Biochemist: The target is a decarboxylase from Rhodococcus.

Target sequence: MTLHLPHPFVHEQPRQNIVLDLSALGPGIEDALREVMEQPQLRLIGFRCTLGPGAVDEAIGLMEQVRRDYGVILTELVLHGADGVDLREVVDEALDEACARNRYPRPSVVFTGHAAEPGLRALTKS

Starting minibinder: QIRRYEFGGNTIYYYEAKGIRFYAYRDKNGTLTFTAAADDDDDDDDAEALAIFLRLLAALLRRQ

Predicted structure:
Amino acid sequence: MTLHLPHPFVHEQPRQNIVLDLSALGPGIEDALREVMEQPQLRLIGFRCTLGPGAVDEAIGLMEQVRRDYGVILTELVLHGADGVDLREVVDEALDEACARNRYPRPSVVFTGHAAEPGLRALTKS
Amino acid sequence: QIRRYEFGGNTIYYYEAKGIRFYAYRDKNGTLTFTAAADDDDDDDDAEALAIFLRLLAALLRRQ
Repeated sequence: MTLHLPHPFVHEQPRQNIVLDLSALGPGIEDALREVMEQPQLRLIGFRCTLGPGAVDEAIGLMEQVRRDYGVILTELVLHGADGVDLREVVDEALDEACARNRYPRPSVVFTGHAAEPGLRALTKS
Repeated sequence: QIRRYEFGGNTIYYYEAKGIRFYAYRDKNGTLTFTAAADDDDDDDDAEALAIFLRLLAALLRRQ
């Protein structure tokens, strides 16, 4: 039995989970998707978007595009901008409708507040 | 080139190209979120800059 199986099929280190911000990345998102899928140390797990009309539908539509183009199912949707308002029921309904329309497995939803970006806020202050 | 900052236990990676500032910050679950600070005008060339940022960050993470 040779040990030169360790041709590291074995294991790359755990991949770095990443989320792409749809609201901020705009038309750059398609190039970002291609690059992420080409980088073995990165694992795309979801999108972040700012709450607004159609945001959930757009995010799920793009997740379905990723599944078709890359064979990857995304599992996390990060929503920000609720500002303390409990939008869970509204989002749940929109998410169910978008997932049904796209025949896409429902991702987990995470609501984030302003505290989700404390370091980013510090970088943007003069 | 990518710059790295530490704020209260959070790591932020920063990349600027063509007037667009890109950030990748780590949340409490260890997930990096990629975003950009919008200036007044986005340039269509920003898509390539984002891809470069992701490539450079992946290389940086390999070297840890």

Structural biologist: All structures and changes in binding discussed here are computed predictions, and none is confirmed by measurement.

Biochemist: Does Leu32 to Val disrupt the binder's association with the target?

Structural biologist: Yes, predicted association suffers, so the starting design remains the baseline. Position 32 lies in the binder's fourth strand, which pairs with the target through backbone hydrogen bonds. Valine keeps those to target Asn17 and Val19, still touches Gln16 and adds Ile18. However, binder Phe22 and Ala36 lose contact with target Leu25 and Ala24, so the shorter side chain may shift how the binder sits.

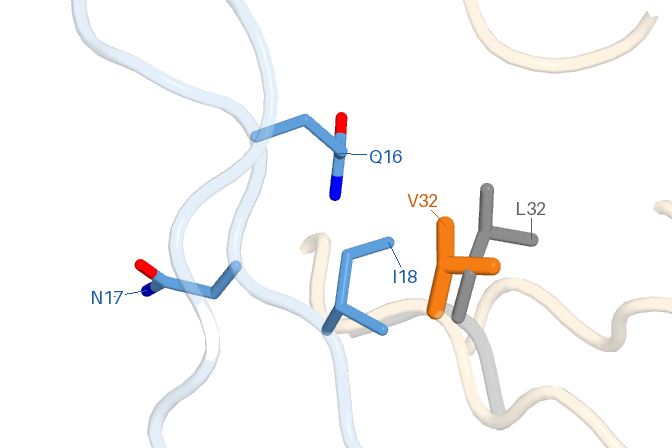
Binder Leu32 to Val beside target Gln16, Asn17 and Ile18, with the old side chain gray, the new one orange and target residues blue. Here and below, any dashes link polar atoms that lie close in one sampled model; only those that persist from model to model count as bonds in the text.

Biochemist: Say we put Phe34 to Tyr and Arg55 to Val into the binder. Gain, loss, or no real change?

Structural biologist: A predicted loss, and neither is kept. On the fourth strand, tyrosine adds target Leu25 to its contacts with Ile18 and Leu20, but brings a hydroxyl among these greasy side chains. In the binder's helix, Val55 still touches target Glu35 but cannot form arginine's salt bridge. Either mutation could be responsible.

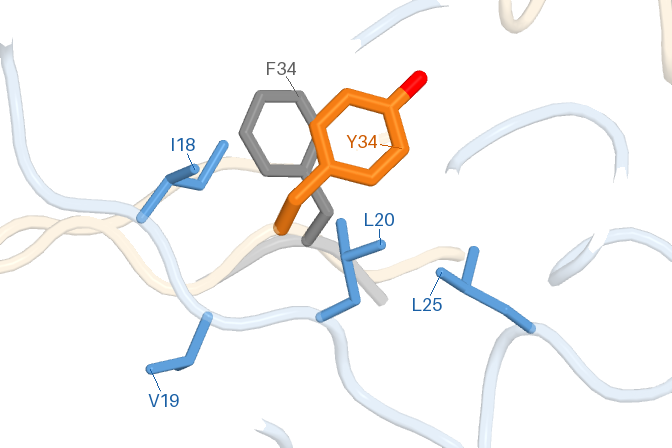
Binder Phe34 to Tyr, with target Ile18, Val19, Leu20 and Leu25.

Biochemist: Could Arg26 to Glu with Ala51 to Leu cost the binder some grip?

Structural biologist: Yes, the modelled grip loosens, and the baseline stands. In the helix, Leu51 rests against target Asp31 and Glu35, which alanine only grazes. On the third strand, though, Glu26 gives up arginine's hydrogen bond to target Gln16. That loss may outweigh the added packing, but the pair leaves the cause open.

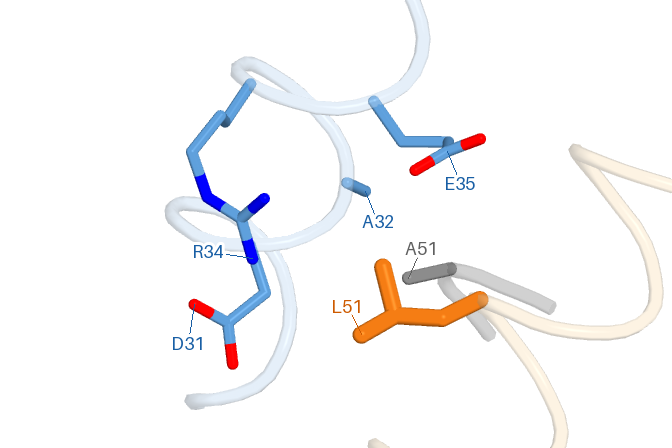
Binder Ala51 to Leu, with target Asp31, Ala32, Arg34 and Glu35.

Biochemist: Is Ile12 to Val bad news for binding?

Structural biologist: Neither good nor bad, by prediction, so isoleucine stays. From the binder's second strand it touches target Gly119, Leu120 and Leu123. Valine, one carbon smaller, keeps both leucines, which suggests the glycine contact matters little.

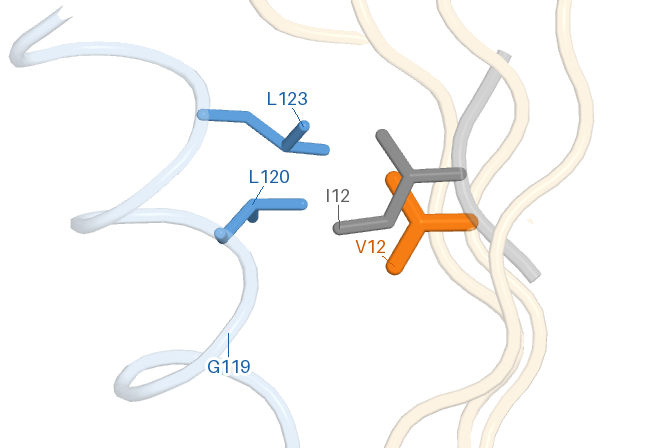
Binder Ile12 to Val, with target Gly119, Leu120 and Leu123.

Biochemist: Does Tyr25 to Gln with Leu61 to Tyr disrupt the association?

Structural biologist: Yes, it is predicted to weaken, and both are dropped. In the baseline, Tyr25 on the binder's third strand hydrogen-bonds to target Arg48 and lies against Ala116 and Leu120, while binder Leu61 in the helix meets target Gln16. The variant cannot be placed reliably on the target, so no new contacts explain the result.

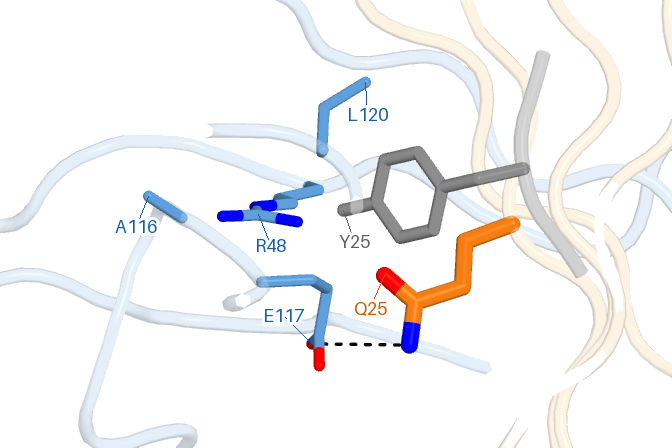
Binder Tyr25 to Gln, with target Arg48, Ala116, Glu117 and Leu120.

Biochemist: Suppose we introduce Phe34 to Asp and Arg62 to Ala. Gain, loss, or no real change?

Structural biologist: A large predicted loss, so neither carries forward. The mutations remove the ring that meets target Ile18 and Leu20 and the helix side chain that reaches target Gln41. No dependable binding arrangement emerges. A charge beside hydrophobic residues is a plausible cause, although Asp34 is not tried alone.

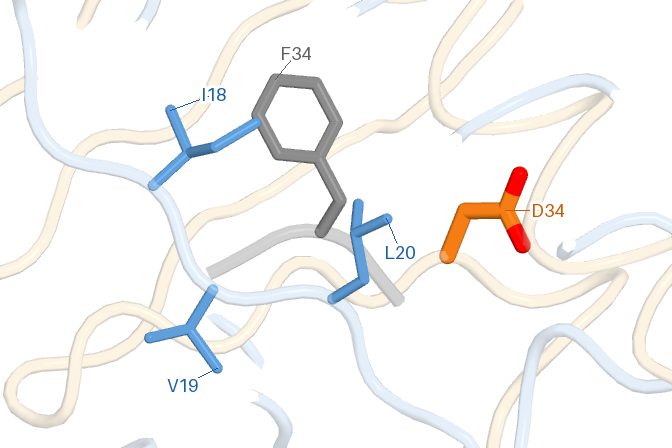
Binder Phe34 to Asp, laid onto the earlier design's pose, with target Ile18, Val19 and Leu20.

Biochemist: Could Phe34 to Ile cost the binder some grip?

Structural biologist: No, the predicted grip tightens greatly, and this variant becomes the baseline. Like phenylalanine, isoleucine touches target Ile18 and Leu20 and forms backbone bonds with Val19 and Asp21. Elsewhere, binder Tyr25 switches its hydrogen bond from target Arg48 to the Ala116 backbone, and binder Ala36 leaves target Ala24. These contacts hardly explain so large a gain. Perhaps a compact, nonpolar, beta-branched residue fits this strand pairing better than a ring.

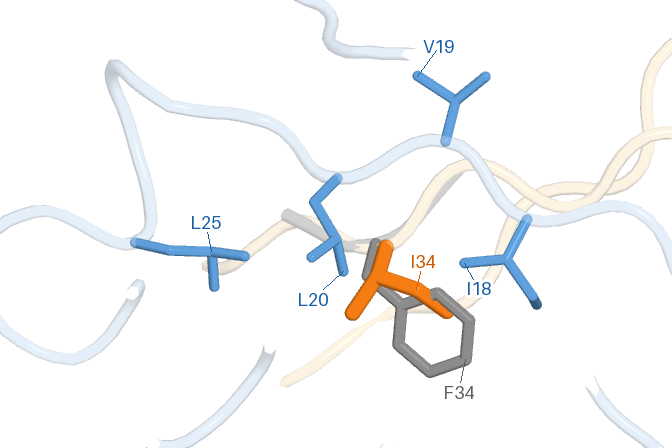
Binder Phe34 to Ile, with target Ile18, Val19, Leu20 and Leu25.

Biochemist: Are Arg26 to Lys and Ala59 to Leu bad news?

Structural biologist: Yes, bad news for predicted binding, and both are set aside. Lysine keeps the positive charge but only brushes target Gln16, losing the hydrogen bond. Helix position 59 scarcely reaches target Gln41 with either side chain. Both replacements of binder Arg26 lose that bond and fare worse, which points to its guanidinium group, though each comes with another mutation.

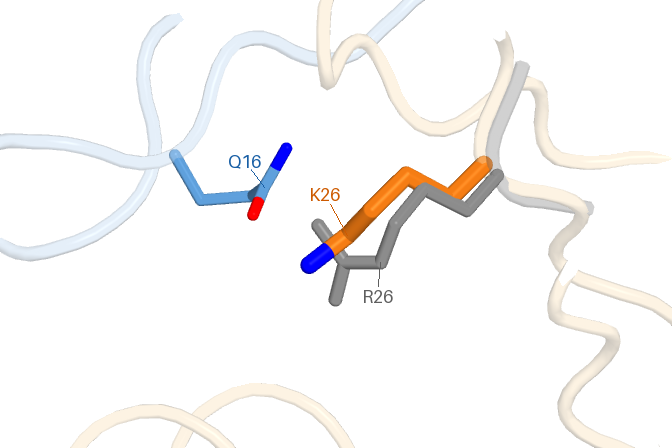
Binder Arg26 to Lys, with target Gln16.

Biochemist: Say we engineer in Asp44 to Lys and Ala51 to Val. Gain, loss, or no real change?

Structural biologist: A predicted gain, and both join the baseline. Binder Val51 settles against target Asp31 and Glu35, where alanine makes only a glancing contact with Glu35. Loop position 44 has no lasting contact before or after. The new packing may help, as may lysine's easing of charge repulsion in a very acidic binder loop, but their contributions cannot be separated.

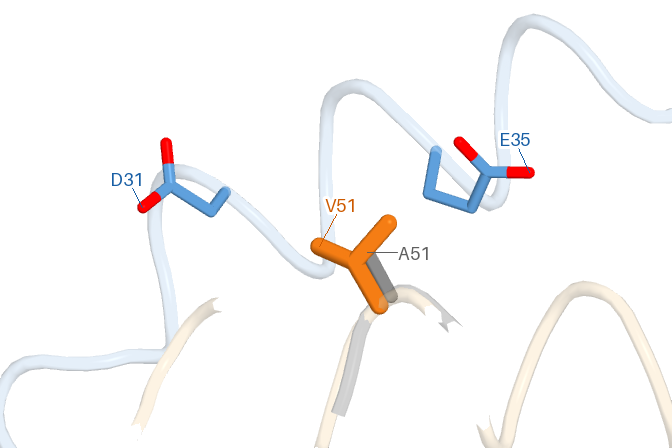
Binder Ala51 to Val, with target Asp31 and Glu35.

Biochemist: Does Leu32 to Phe with Ile34 to Tyr disrupt the association?

Structural biologist: Yes, severely in the prediction, so the baseline holds. Binder Leu32 and Ile34 supply the backbone bonds to target Asn17, Val19 and Asp21. With both aromatic, there is no trustworthy model of the complex. Two bulky rings may crowd the paired strands.

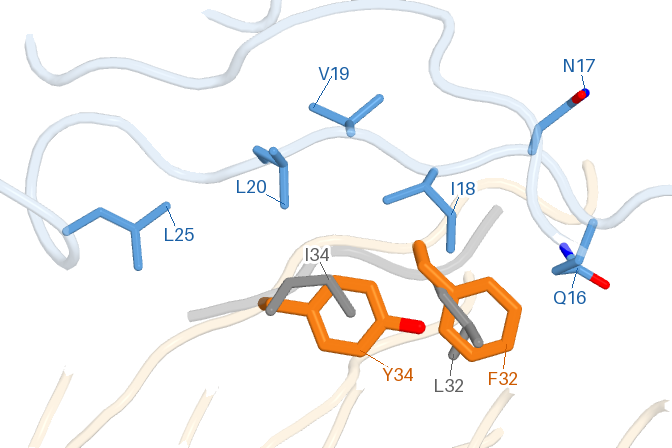
Binder Leu32 to Phe and Ile34 to Tyr, with target Gln16 through Leu20 and Leu25.

Biochemist: Could Leu50 to Tyr cost some grip?

Structural biologist: Yes, the computed grip loosens, so leucine stays. From the binder's helix it nestles against target Leu25, Gly28 and Ala32. Tyrosine meets Ala24 and Leu25 instead, and binder Phe22 loses target Leu25. The ring seems too large for leucine's spot, and new hydrogen bonds from binder Tyr25 to target Arg48 and Glu117 do not compensate.

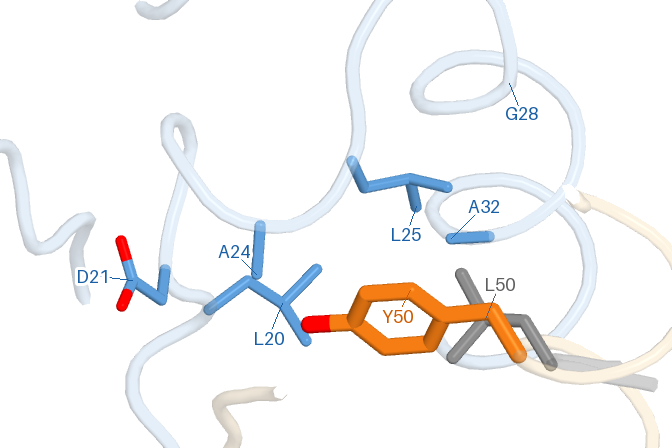
Binder Leu50 to Tyr, with target residues including Ala24, Leu25, Gly28 and Ala32.

Biochemist: Is Asp46 to Ile bad news for binding?

Structural biologist: Neither good nor bad in the prediction, and it is not adopted. The aspartate in this binder loop has no stable target contact, whereas isoleucine reaches target Pro27, as binder Asp43 now does too. Binder Tyr25 loses its bond to target Ala116. Extra contact at this edge apparently brings little net benefit.

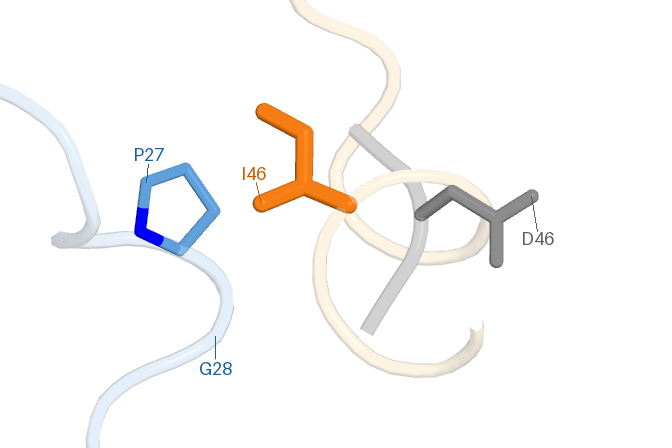
Binder Asp46 to Ile, with target Pro27 and Gly28.

Biochemist: Does Phe7 to Arg with Ile12 to Val disrupt the association?

Structural biologist: No, predicted association is about the same, and the baseline is unchanged. On the binder's first two strands, Phe7 and Ile12 together cover target Gly119, Leu120 and Leu123. Neither replacement holds a contact, and binder Tyr23 also loses target Leu120 and Thr124. This hydrophobic patch may contribute less than its appearance suggests.

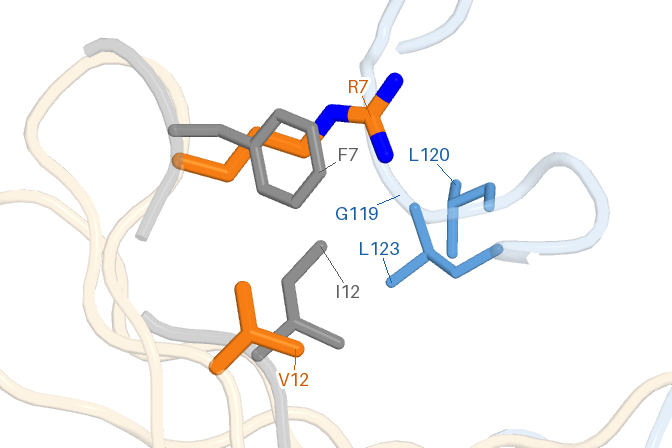
Binder Phe7 to Arg and Ile12 to Val, with target Gly119, Leu120 and Leu123.

Biochemist: Say we make Leu60 to Glu. Gain, loss, or no real change?

Structural biologist: No real change is predicted, so leucine remains. Neither side chain engages the target from this helix position, which probably explains why a charge is tolerated. A few contacts elsewhere rearrange without evident effect.

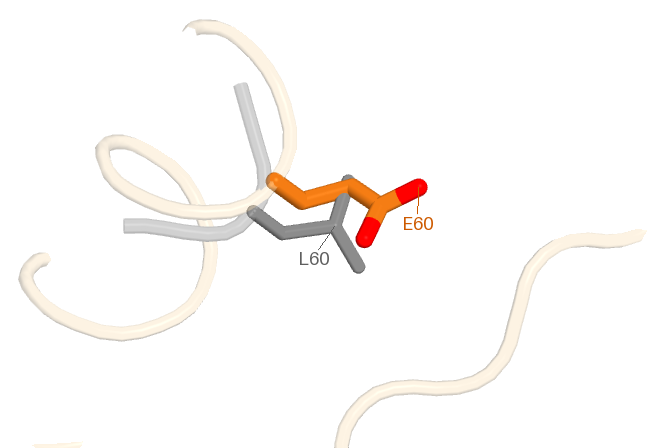
Binder Leu60 to Glu, with no target residue close enough to be drawn.

Biochemist: Could Phe7 to Trp with Leu32 to Val cost some grip?

Structural biologist: Yes, the expected grip loosens, and neither is kept. Binder Trp7 holds target Gly119 but loses Leu123. Binder Val32 again keeps its backbone bonds and adds target Ile18, while binder Phe22 again loses target Leu25. Binder Tyr23 and Tyr25 also lose hydrogen bonds to the target's backbone. Valine is the likelier cause, since it also hurts alone in the starting design.

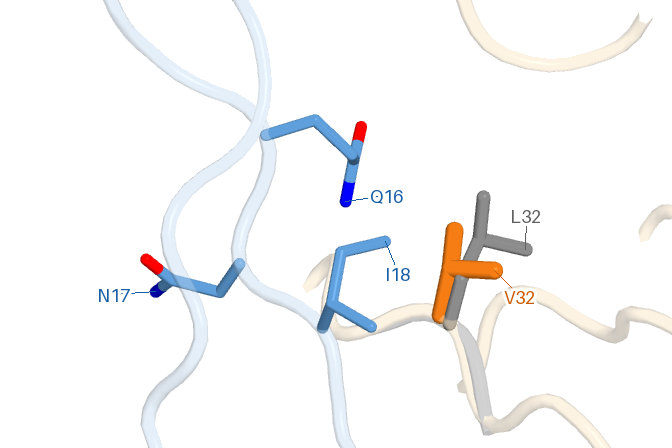
Binder Leu32 to Val, with target Gln16, Asn17 and Ile18.

Biochemist: Is Tyr25 to Val bad news?

Structural biologist: Neither good nor bad for modelled binding, so tyrosine stays. It hydrogen-bonds to the backbone of target Ala116 and leans on Glu117 and Leu120, whereas valine merely skims Leu120. The ring and its bond appear dispensable. The earlier loss with Gln25 may therefore reflect glutamine itself or the accompanying Tyr61.

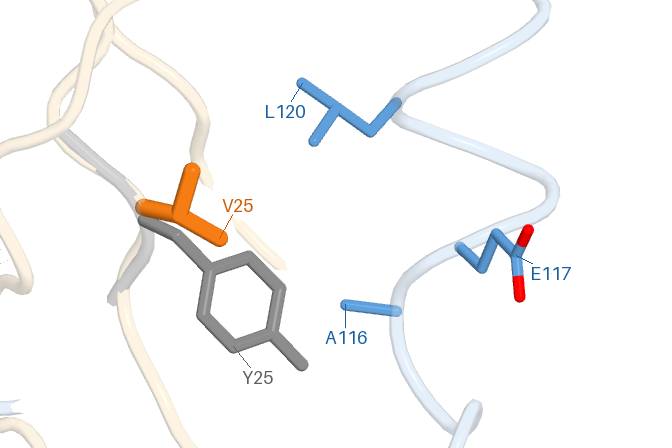
Binder Tyr25 to Val, with target Ala116, Glu117 and Leu120.

Biochemist: Which design is best overall?

Structural biologist: The one carrying Phe34 to Ile, Asp44 to Lys and Ala51 to Val, which is predicted to bind far better than the start, with a confidently modelled interface.

Final sequence: QIRRYEFGGNTIYYYEAKGIRFYAYRDKNGTLTITAAADDDDDKDDAEALVIFLRLLAALLRRQ

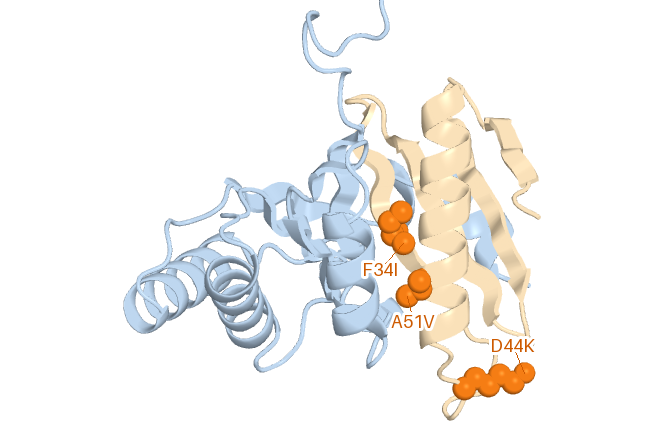
The whole final complex, with the target pale blue, the binder pale orange and side chains that differ from the start as orange spheres.

Biochemist: What does this target want from a binder?

Structural biologist: The predictions favor a strand that pairs with target Asn17, Val19 and Asp21, with leucine at binder position 32 and, most clearly, isoleucine at 34. They also favor aliphatic residues facing the target's helix around Ala32: binder Leu50 and probably Val51, whose gain is shared with Lys44. Binder Arg26 and Arg55 seem worth keeping for target Gln16 and Glu35, though that evidence comes from paired mutations.

The predictions disfavor valine at binder position 32 and tyrosine at 50, along with variants that put a ring or a negative charge at 34. Binder positions 7, 12, 25, 46 and 60 each tolerate some change, so more contact alone is a poor guide. A good fit along the paired strand and the neighboring helix appears to matter most.